Scientist: The target is a CENP-V/GFA domain-containing protein from Ferrimonas marina, possibly just one domain of it: MLISCHCGRVRVRFPHWPKRLTHCNCSICRRYASLWGYFTYSSLEIDGQEHLQTYVWGDRQIAFCHCRHCGCVTHYRPEPDCPDGRAAVNFQMAESAQVADIPVRRFDGADSWRYLD

The starting binder is a nanobody: QVQLQESGGGLVQAGGSLRLSCAASGNIYSIYDTGWYRQAPGKEREFVAAIAHGGSLLYADSVKGRFTISRDNAKNTVYLQMNSLKPEDTAVYYCASPLLEYWGQGTQVTVSS

Modelled complex:
Amino acid sequence: MLISCHCGRVRVRFPHWPKRLTHCNCSICRRYASLWGYFTYSSLEIDGQEHLQTYVWGDRQIAFCHCRHCGCVTHYRPEPDCPDGRAAVNFQMAESAQVADIPVRRFDGADSWRYLD
Amino acid sequence: QVQLQESGGGLVQAGGSLRLSCAASGNIYSIYDTGWYRQAPGKEREFVAAIAHGGSLLYADSVKGRFTISRDNAKNTVYLQMNSLKPEDTAVYYCASPLLEYWGQGTQVTVSS
């Protein structure tokens, strides 16, 4: 399965549609308005990596990646690189019809660190 | 696949301290979104503490100032230092990576008066 940033330069291939998507309200996730599907990082194939820029802050364990041309947040990955670590793909990149039937769960990353629903 | 193993529970007198450990198998990234939860008999599981994105520390109001969450990336382990323990802290304590819905088996903490 394949989705891309708006300009098409960054393309993310993943092995299966997620059974659930996560909407997190923590400070960085709410600013991105992101919709996460979780994968093992090595299960992803990412084309156009030369077009990516990263944002890393705080404890520097996660790199949030975006296309430097169109600004689309595409995924986050382990920092430093760890192939068997967790990655998250931003399913706001998918067409609405592709994800319409996938349940979205709300995660309280700002306060209680748990799913609310 | 991530496996989480708690240790360090036990019996302690009120006012005492315990340090819980949560060892993650397989990689160091399973601990950067790890939290502690507890469940007393007949009650719902409740949030205790977590290390969130960017290393932000989150605490339930009932434990602020008494409990400290930390991690050791080299050991792939998250800790909960519990000080000034009260009988109300008696529960089974679970570590979890809740975003991926991985839960440990739990460790019993009993605080006697």
């Amino acid at each position: 399965m394949l989705i891309s940033c708006h300009c098409g330069r960054v393309r993310v291939r993943f092995p299966h549609w997620p059974k659930r998507l996560t909407h997190c309200n923590c400070s960085i996730c709410r600013r991105y308005a992101s919709l996460w599907g979780y994968f093992t990082y090595s299960s992803l194939e990412i084309d156009g990596q030369e077009h990516l820029q990263t944002y890393v802050w705080g404890d520097r364990q996660i790199a949030f990646c975006h296309c430097r041309h169109c600004g689309c947040v595409t995924h986050y990955r382990p920092e430093p690189d760890c192939p068997d670590g967790r990655a998250a793909v931003n399913f706001q990149m998918a067409e609405s019809a592709q994800v319409a039937d996938i349940p979205v769960r709300r995660f309280d990353g700002a306060d209680s660190w748990r799913y609310l629903d | 696949q991530v496996q989480l193993q708690e240790s360090g529970g036990g019996l302690v007198q009120a006012g005492g301290s315990l340090r819980l450990s949560c060892a993650a198998s397989g990689n160091i990234y399973s601990i950067y979104d790890t939290g502690w939860y507890r469940q007393a008999p007949g009650k719902e599981r409740e949030f205790v503490a977590a290390i969130a994105h960017g290393g932000s520390l989150l605490y339930a109001d009932s434990v602020k100032g008494r409990f400290t969450i930390s991690r050791d990336n080299a050991k792939n382990t998250v800790y909960l230092q519990m000080n000034s323990l009260k009988p109300e802290d008696t529960a089974v304590y679970y570590c979890a990576s809740p975003l991926l819905e991985y839960w440990g088996q739990g460790t019993q903490v009993t605080v006697s008066s």

Numbering runs sequentially along each chain, with no antibody scheme. What is the site like?

Colleague: The target's W113 meets all three CDRs and the framework. Its R86 pairs with the binder's D33, while its D59 hydrogen-bonds to CDR2, and its Y38 and F107 lie against CDR3. The structures are computed rather than measured, as is every verdict on whether binding rises, falls or holds.

Scientist: The binder's P98, in CDR3, rests on the target's F107 and W113. How would you rate P98I?

Colleague: Harmful, most likely. I98 leaves both rings for the target's R86, and the binder's E101 loses its salt bridge to R105. Proline may hold the loop in a shape that isoleucine cannot.

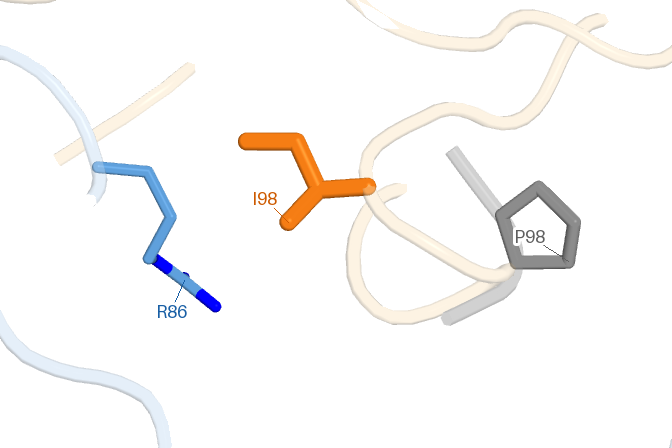
P98I near the target's R86, with the old binder laid onto the new pose; in close-ups the old side chain is gray, the new one orange and target residues blue. These views use one predicted model apiece and draw its polar contacts as dashes; the text follows the consensus of the predictions, so the two can differ.

Scientist: Next door, L99 touches the target's Y38, F107 and W113, and its backbone bonds to Y115. Does L99Y enhance affinity over the current lead?

Colleague: No, predicted affinity is diminished. Tyrosine lies against Y38 and Y115 but gives up the other contacts and the backbone bond. Its large ring probably fits poorly here.

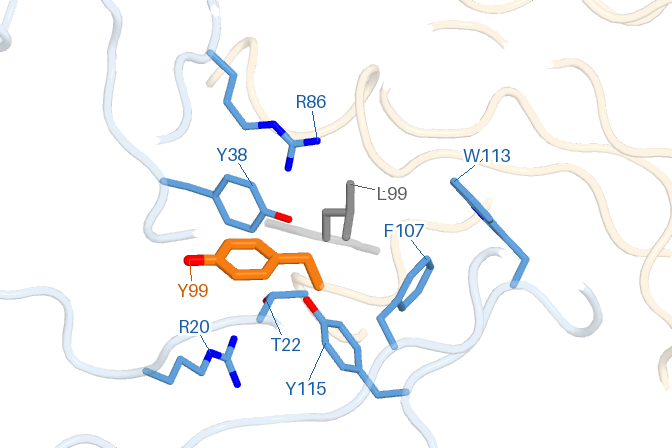
L99Y with the target's Y38, F107, W113 and Y115.

Scientist: In CDR2, G54 shares a backbone hydrogen bond with the target's D59, and L58 touches W113. S97 in CDR3 has no steady partner. What does G54A+L58Y+S97L do to affinity?

Colleague: It lowers predicted affinity sharply, and no reliable pose emerges. Every swap adds bulk, so crowding is plausible, but none can be singled out.

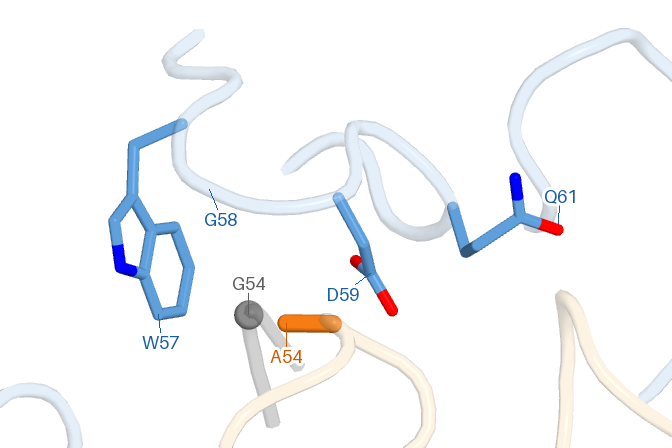
G54A near the target's W57, G58, D59 and Q61, with the mutant laid onto the earlier design's pose.

Scientist: D33 in CDR1 forms that salt bridge with the target's R86 and also touches W113. If we make D33T, do we lose affinity?

Colleague: Yes, computed affinity falls. Threonine only grazes those residues, and being uncharged it cannot replace the salt bridge, which is the likely cost.

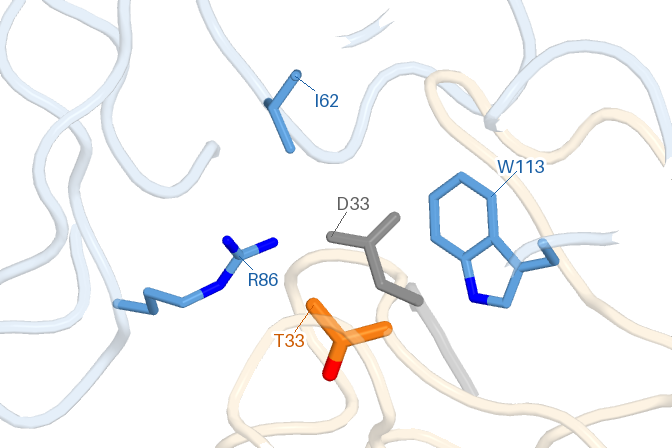
D33T with the target's I62, R86 and W113.

Scientist: Besides D33, CDR1 has Y29 against the target's C82 and G85. In CDR2, the backbone of G55 bonds to D59. Does Y29H+D33A+G55D reduce binding?

Colleague: Yes, a large reduction is predicted. H29 makes only faint contact, and A33 keeps W113 without the salt bridge. D55 sits against the target's D59, acid beside acid, and G54 loses its backbone bond. Any of these could contribute.

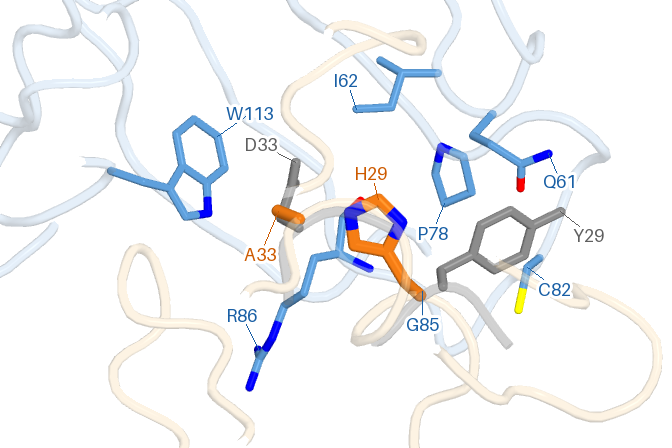
Y29H and D33A with the target's P78, C82, G85, R86 and W113.

Scientist: A50 in CDR2 lies against the target's W113. True or false: A50S binds less tightly than the current lead.

Colleague: True, far less tightly by prediction, with no dependable pose. Serine adds just a hydroxyl, so I infer that a polar group is costly against this tryptophan, perhaps for lack of a hydrogen-bond partner.

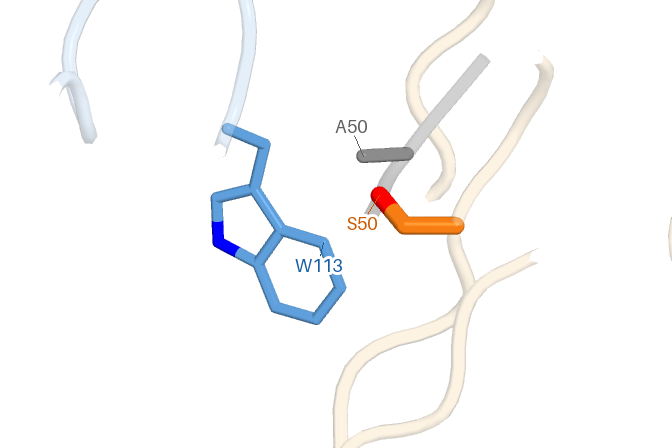
A50S beside the target's W113.

Scientist: G26 in CDR1 has no lasting contact, G54 bonds to the target's D59, and P98 rests on F107 and W113. How do you rate G26Y+G54T+P98F?

Colleague: Very harmful, most likely. The complex cannot be placed with confidence. Replacing glycines and a proline could reshape all three loops, though their separate effects are unknown.

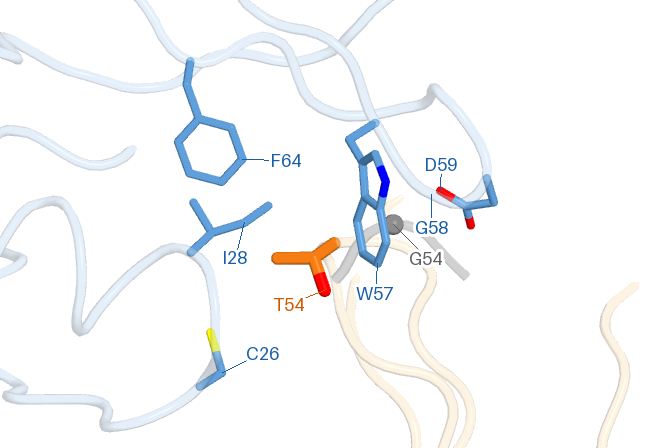
G54T with the target's I28, W57, D59 and F64.

Scientist: Y32 in CDR1 touches the target's I62 and R86, hydrogen-bonding to the latter. In CDR2, S56 has no steady partner and L58 touches W113. Does Y32N+S56R+L58I show enhanced affinity?

Colleague: Yes, greatly enhanced in the prediction, so this mutant becomes the current lead. N32 meets the target's Q61, R56 hydrogen-bonds to the backbone of G109 and A110, and I58 shifts to D111. Arginine's reach may supply a new anchor, or the smaller residue at 32 may ease the fit, but the gain belongs to the swaps together.

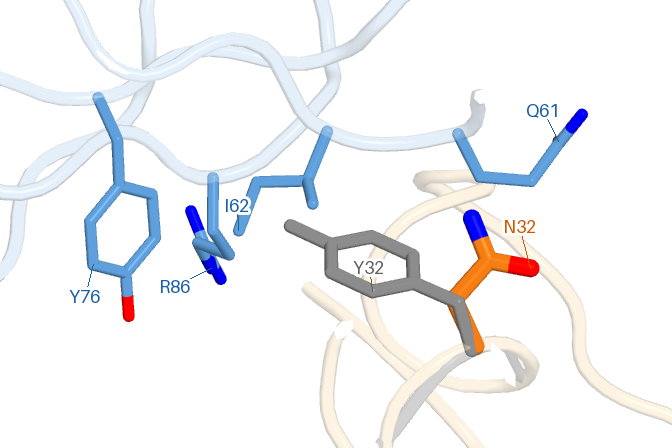
Y32N with the target's Q61, I62, Y76 and R86.

Scientist: Building on that, N32 now touches the target's Q61. What does N32D do?

Colleague: It lowers modelled affinity. D32 gains a salt bridge to R86, yet leaves Q61, and the binder's H53 loses W113. Since D33 already pairs with R86, a neighbouring acid may compete with it.

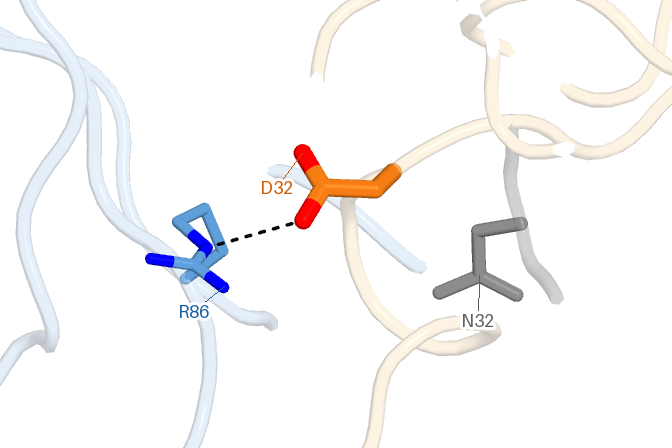
N32D near the target's R86, with the old binder laid onto the new pose.

Scientist: P98 still rests on the target's F107 and W113. Would P98G cost us affinity?

Colleague: Yes, it is expected to fall. Glycine's backbone bonds to R86, but the contacts with both rings vanish, and the binder's H53 loses W57. A smaller residue fails as the bulkier one did, which suggests proline's shape and stiffness matter.

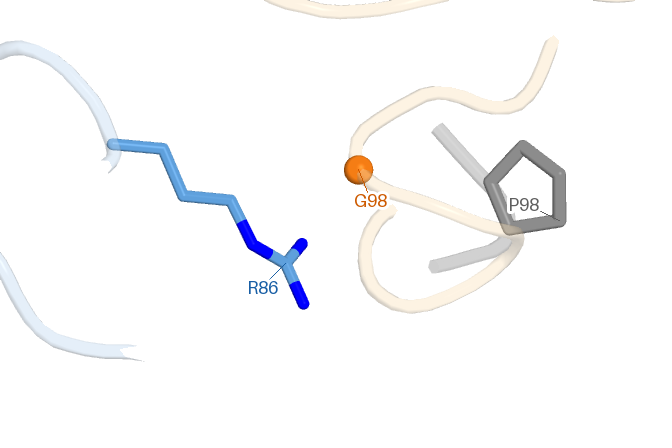
P98G near the target's R86, with the old binder laid onto the new pose.

Scientist: H53 in CDR2 touches the target's W57, I62, Y76 and W113, G54 bonds to D59, and Y102 in CDR3 has no steady contact. Does H53W+G54L+Y102E reduce binding?

Colleague: Yes, predicted binding drops steeply. W53 reaches the target's C26 and C29, while L54 meets I28, W57 and F64 and keeps its backbone bond. E102 stays unengaged. These contacts don't explain the loss, and the swaps can't be separated.

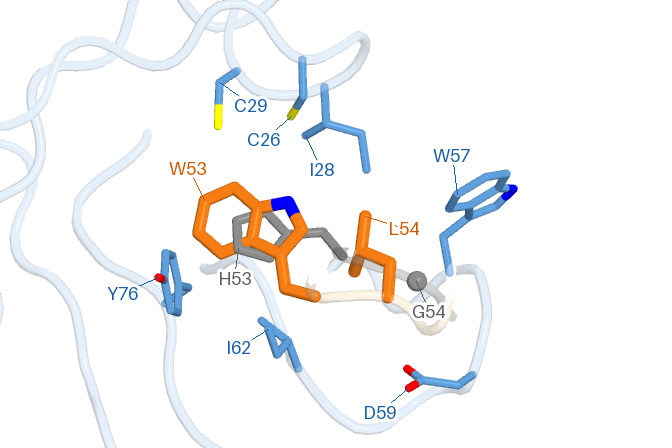
H53W and G54L with the target's C26, I28, C29, W57, D59, I62 and Y76.

Scientist: In the current lead, L99 touches the target's Y38 and F107, with backbone bonds to R20 and Y115. True or false: L99P binds less tightly.

Colleague: False; it is predicted to bind more tightly, and becomes the current lead. P99 keeps only Y38. Elsewhere, the binder's F47 regains W113, and H53 trades W113 for I28 and F64. A compact ring that stiffens CDR3 may outweigh the lost bonds, where tyrosine offered bulk without rigidity.

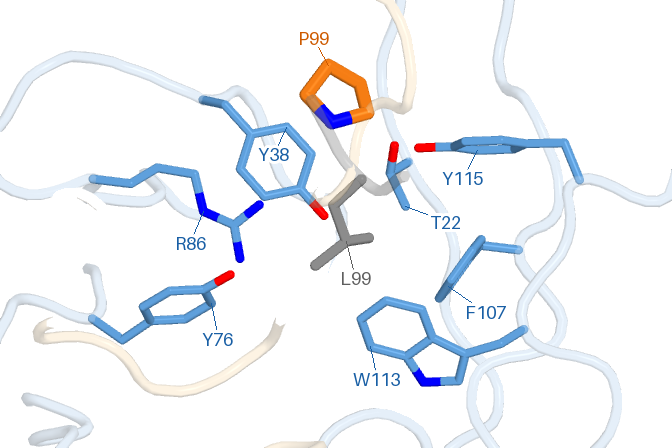
L99P with the target's Y38, F107, W113 and Y115.

Scientist: With P99 in place, P98 touches the target's Y38, F107 and W113, and its backbone bonds to R86. Your rating for P98L?

Colleague: Strongly harmful, most likely. Leucine keeps F107 and W113 but loses Y38 and the backbone bond, and the binder's D33 and A52 come off W113. Hydrophobic contact alone seems no substitute for proline's geometry.

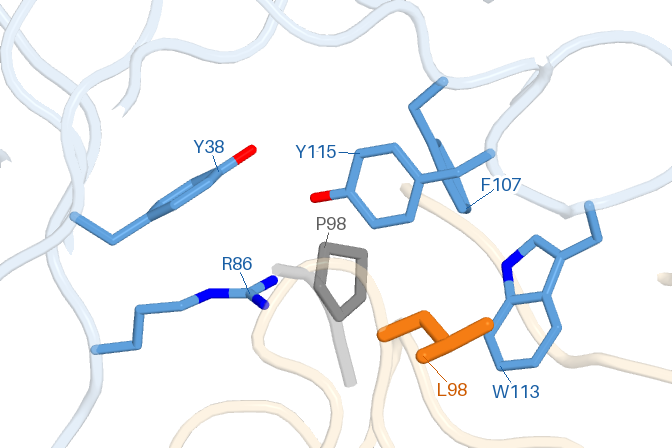
P98L with the target's Y38, R86, F107 and W113.

Scientist: S97 only brushes the target's R86. Does S97T improve on the current lead?

Colleague: No, predicted affinity is comparable, so serine stays. Threonine brushes R86 just as lightly, and its extra methyl apparently finds little to do.

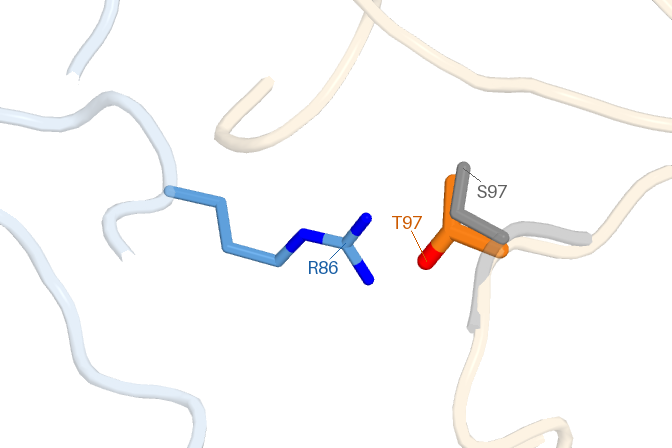
S97T beside the target's R86.

Scientist: I58 now skims the target's G109, A110, D111 and W113. In CDR3, L100 touches Y115 and E101 forms a salt bridge with R20. What does I58N+L100G+E101F do to affinity?

Colleague: It lowers computed affinity greatly, leaving no trustworthy pose. The mutant removes hydrophobic side chains and a charge partner at once, so the cause could be any or all of them.

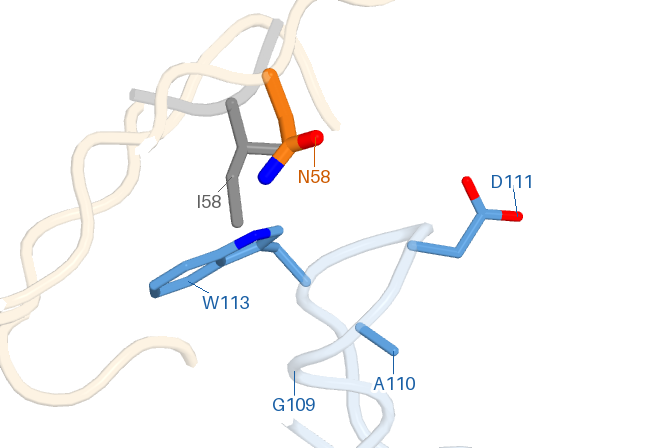
I58N with the target's G109, A110, D111 and W113.

Scientist: Back to S97, at the fringe of the target's R86. If we make S97E, do we lose affinity?

Colleague: No, the prediction is that affinity is kept, and the current lead stands. Glutamate leans on R86 without forming a salt bridge. An opposite charge nearby evidently need not help.

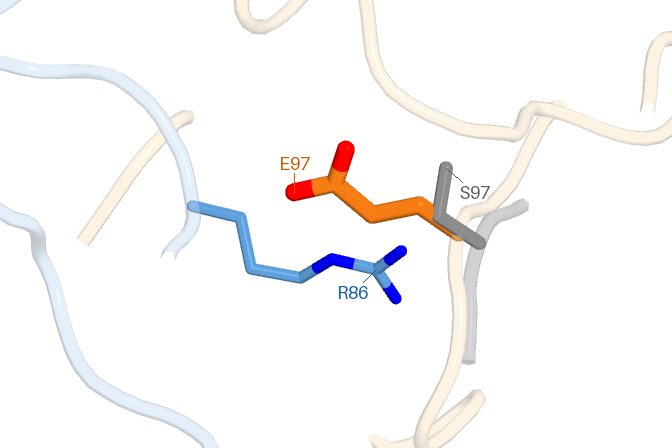
S97E beside the target's R86.

Scientist: P98 has the target's Y38, F107 and W113 around it, plus the backbone bond to R86. Does P98R reduce binding?

Colleague: Yes, modelled binding is reduced. Arginine keeps Y38, F107 and the backbone bond, but both it and the binder's A52 lose W113. Again, proline's ring probably seats the loop better.

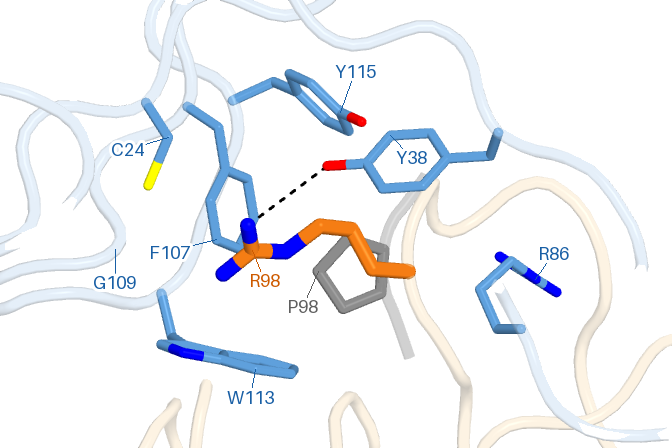
P98R with the target's Y38, R86, F107 and W113.

Scientist: Which design is best overall?

Colleague: The one carrying Y32N+S56R+L58I+L99P. It is predicted to bind far better than the start, with a confidently modelled interface: QVQLQESGGGLVQAGGSLRLSCAASGNIYSINDTGWYRQAPGKEREFVAAIAHGGRLIYADSVKGRFTISRDNAKNTVYLQMNSLKPEDTAVYYCASPPLEYWGQGTQVTVSS

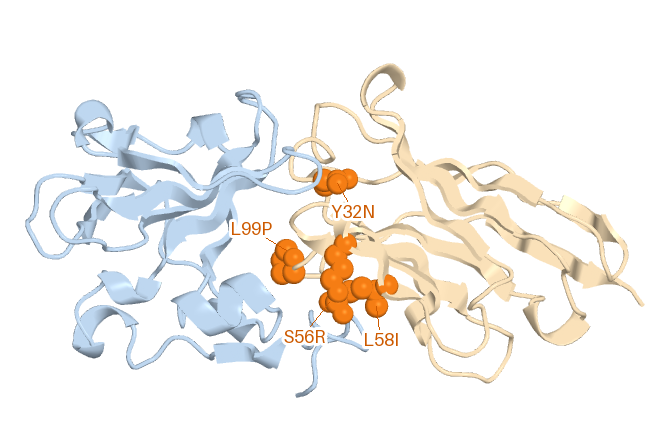
The whole final complex, with the target pale blue, the binder pale orange and side chains that differ from the start as orange spheres.

Scientist: So what does this target want from a binder?

Colleague: The predictions favor a snug, largely nonpolar setting for the target's W113, made by the binder's F47, A50, A52 and P98, with Y37 bonding to its backbone. They favor prolines at binder positions 98 and 99 against the target's Y38, an acid at 33 for R86, and neutral asparagine over aspartate at 32.

In CDR2, the favored design sets H53 among the target's I28, W57, I62, F64 and Y76, with G54 and G55 bonding to D59 and R56 reaching the backbone of A110. In CDR3, L100 meets the target's Y115 and E101 pairs with R20. Those binder positions changed only in groups, so their individual requirements are less certain.

The predictions argue against a hydroxyl at 50, tyrosine at 99, removing the charge at 33 or replacing P98, while 97 tolerates threonine or glutamate. They also warn against choosing by contacts alone, since an added salt bridge or extra packing can accompany weaker predicted binding.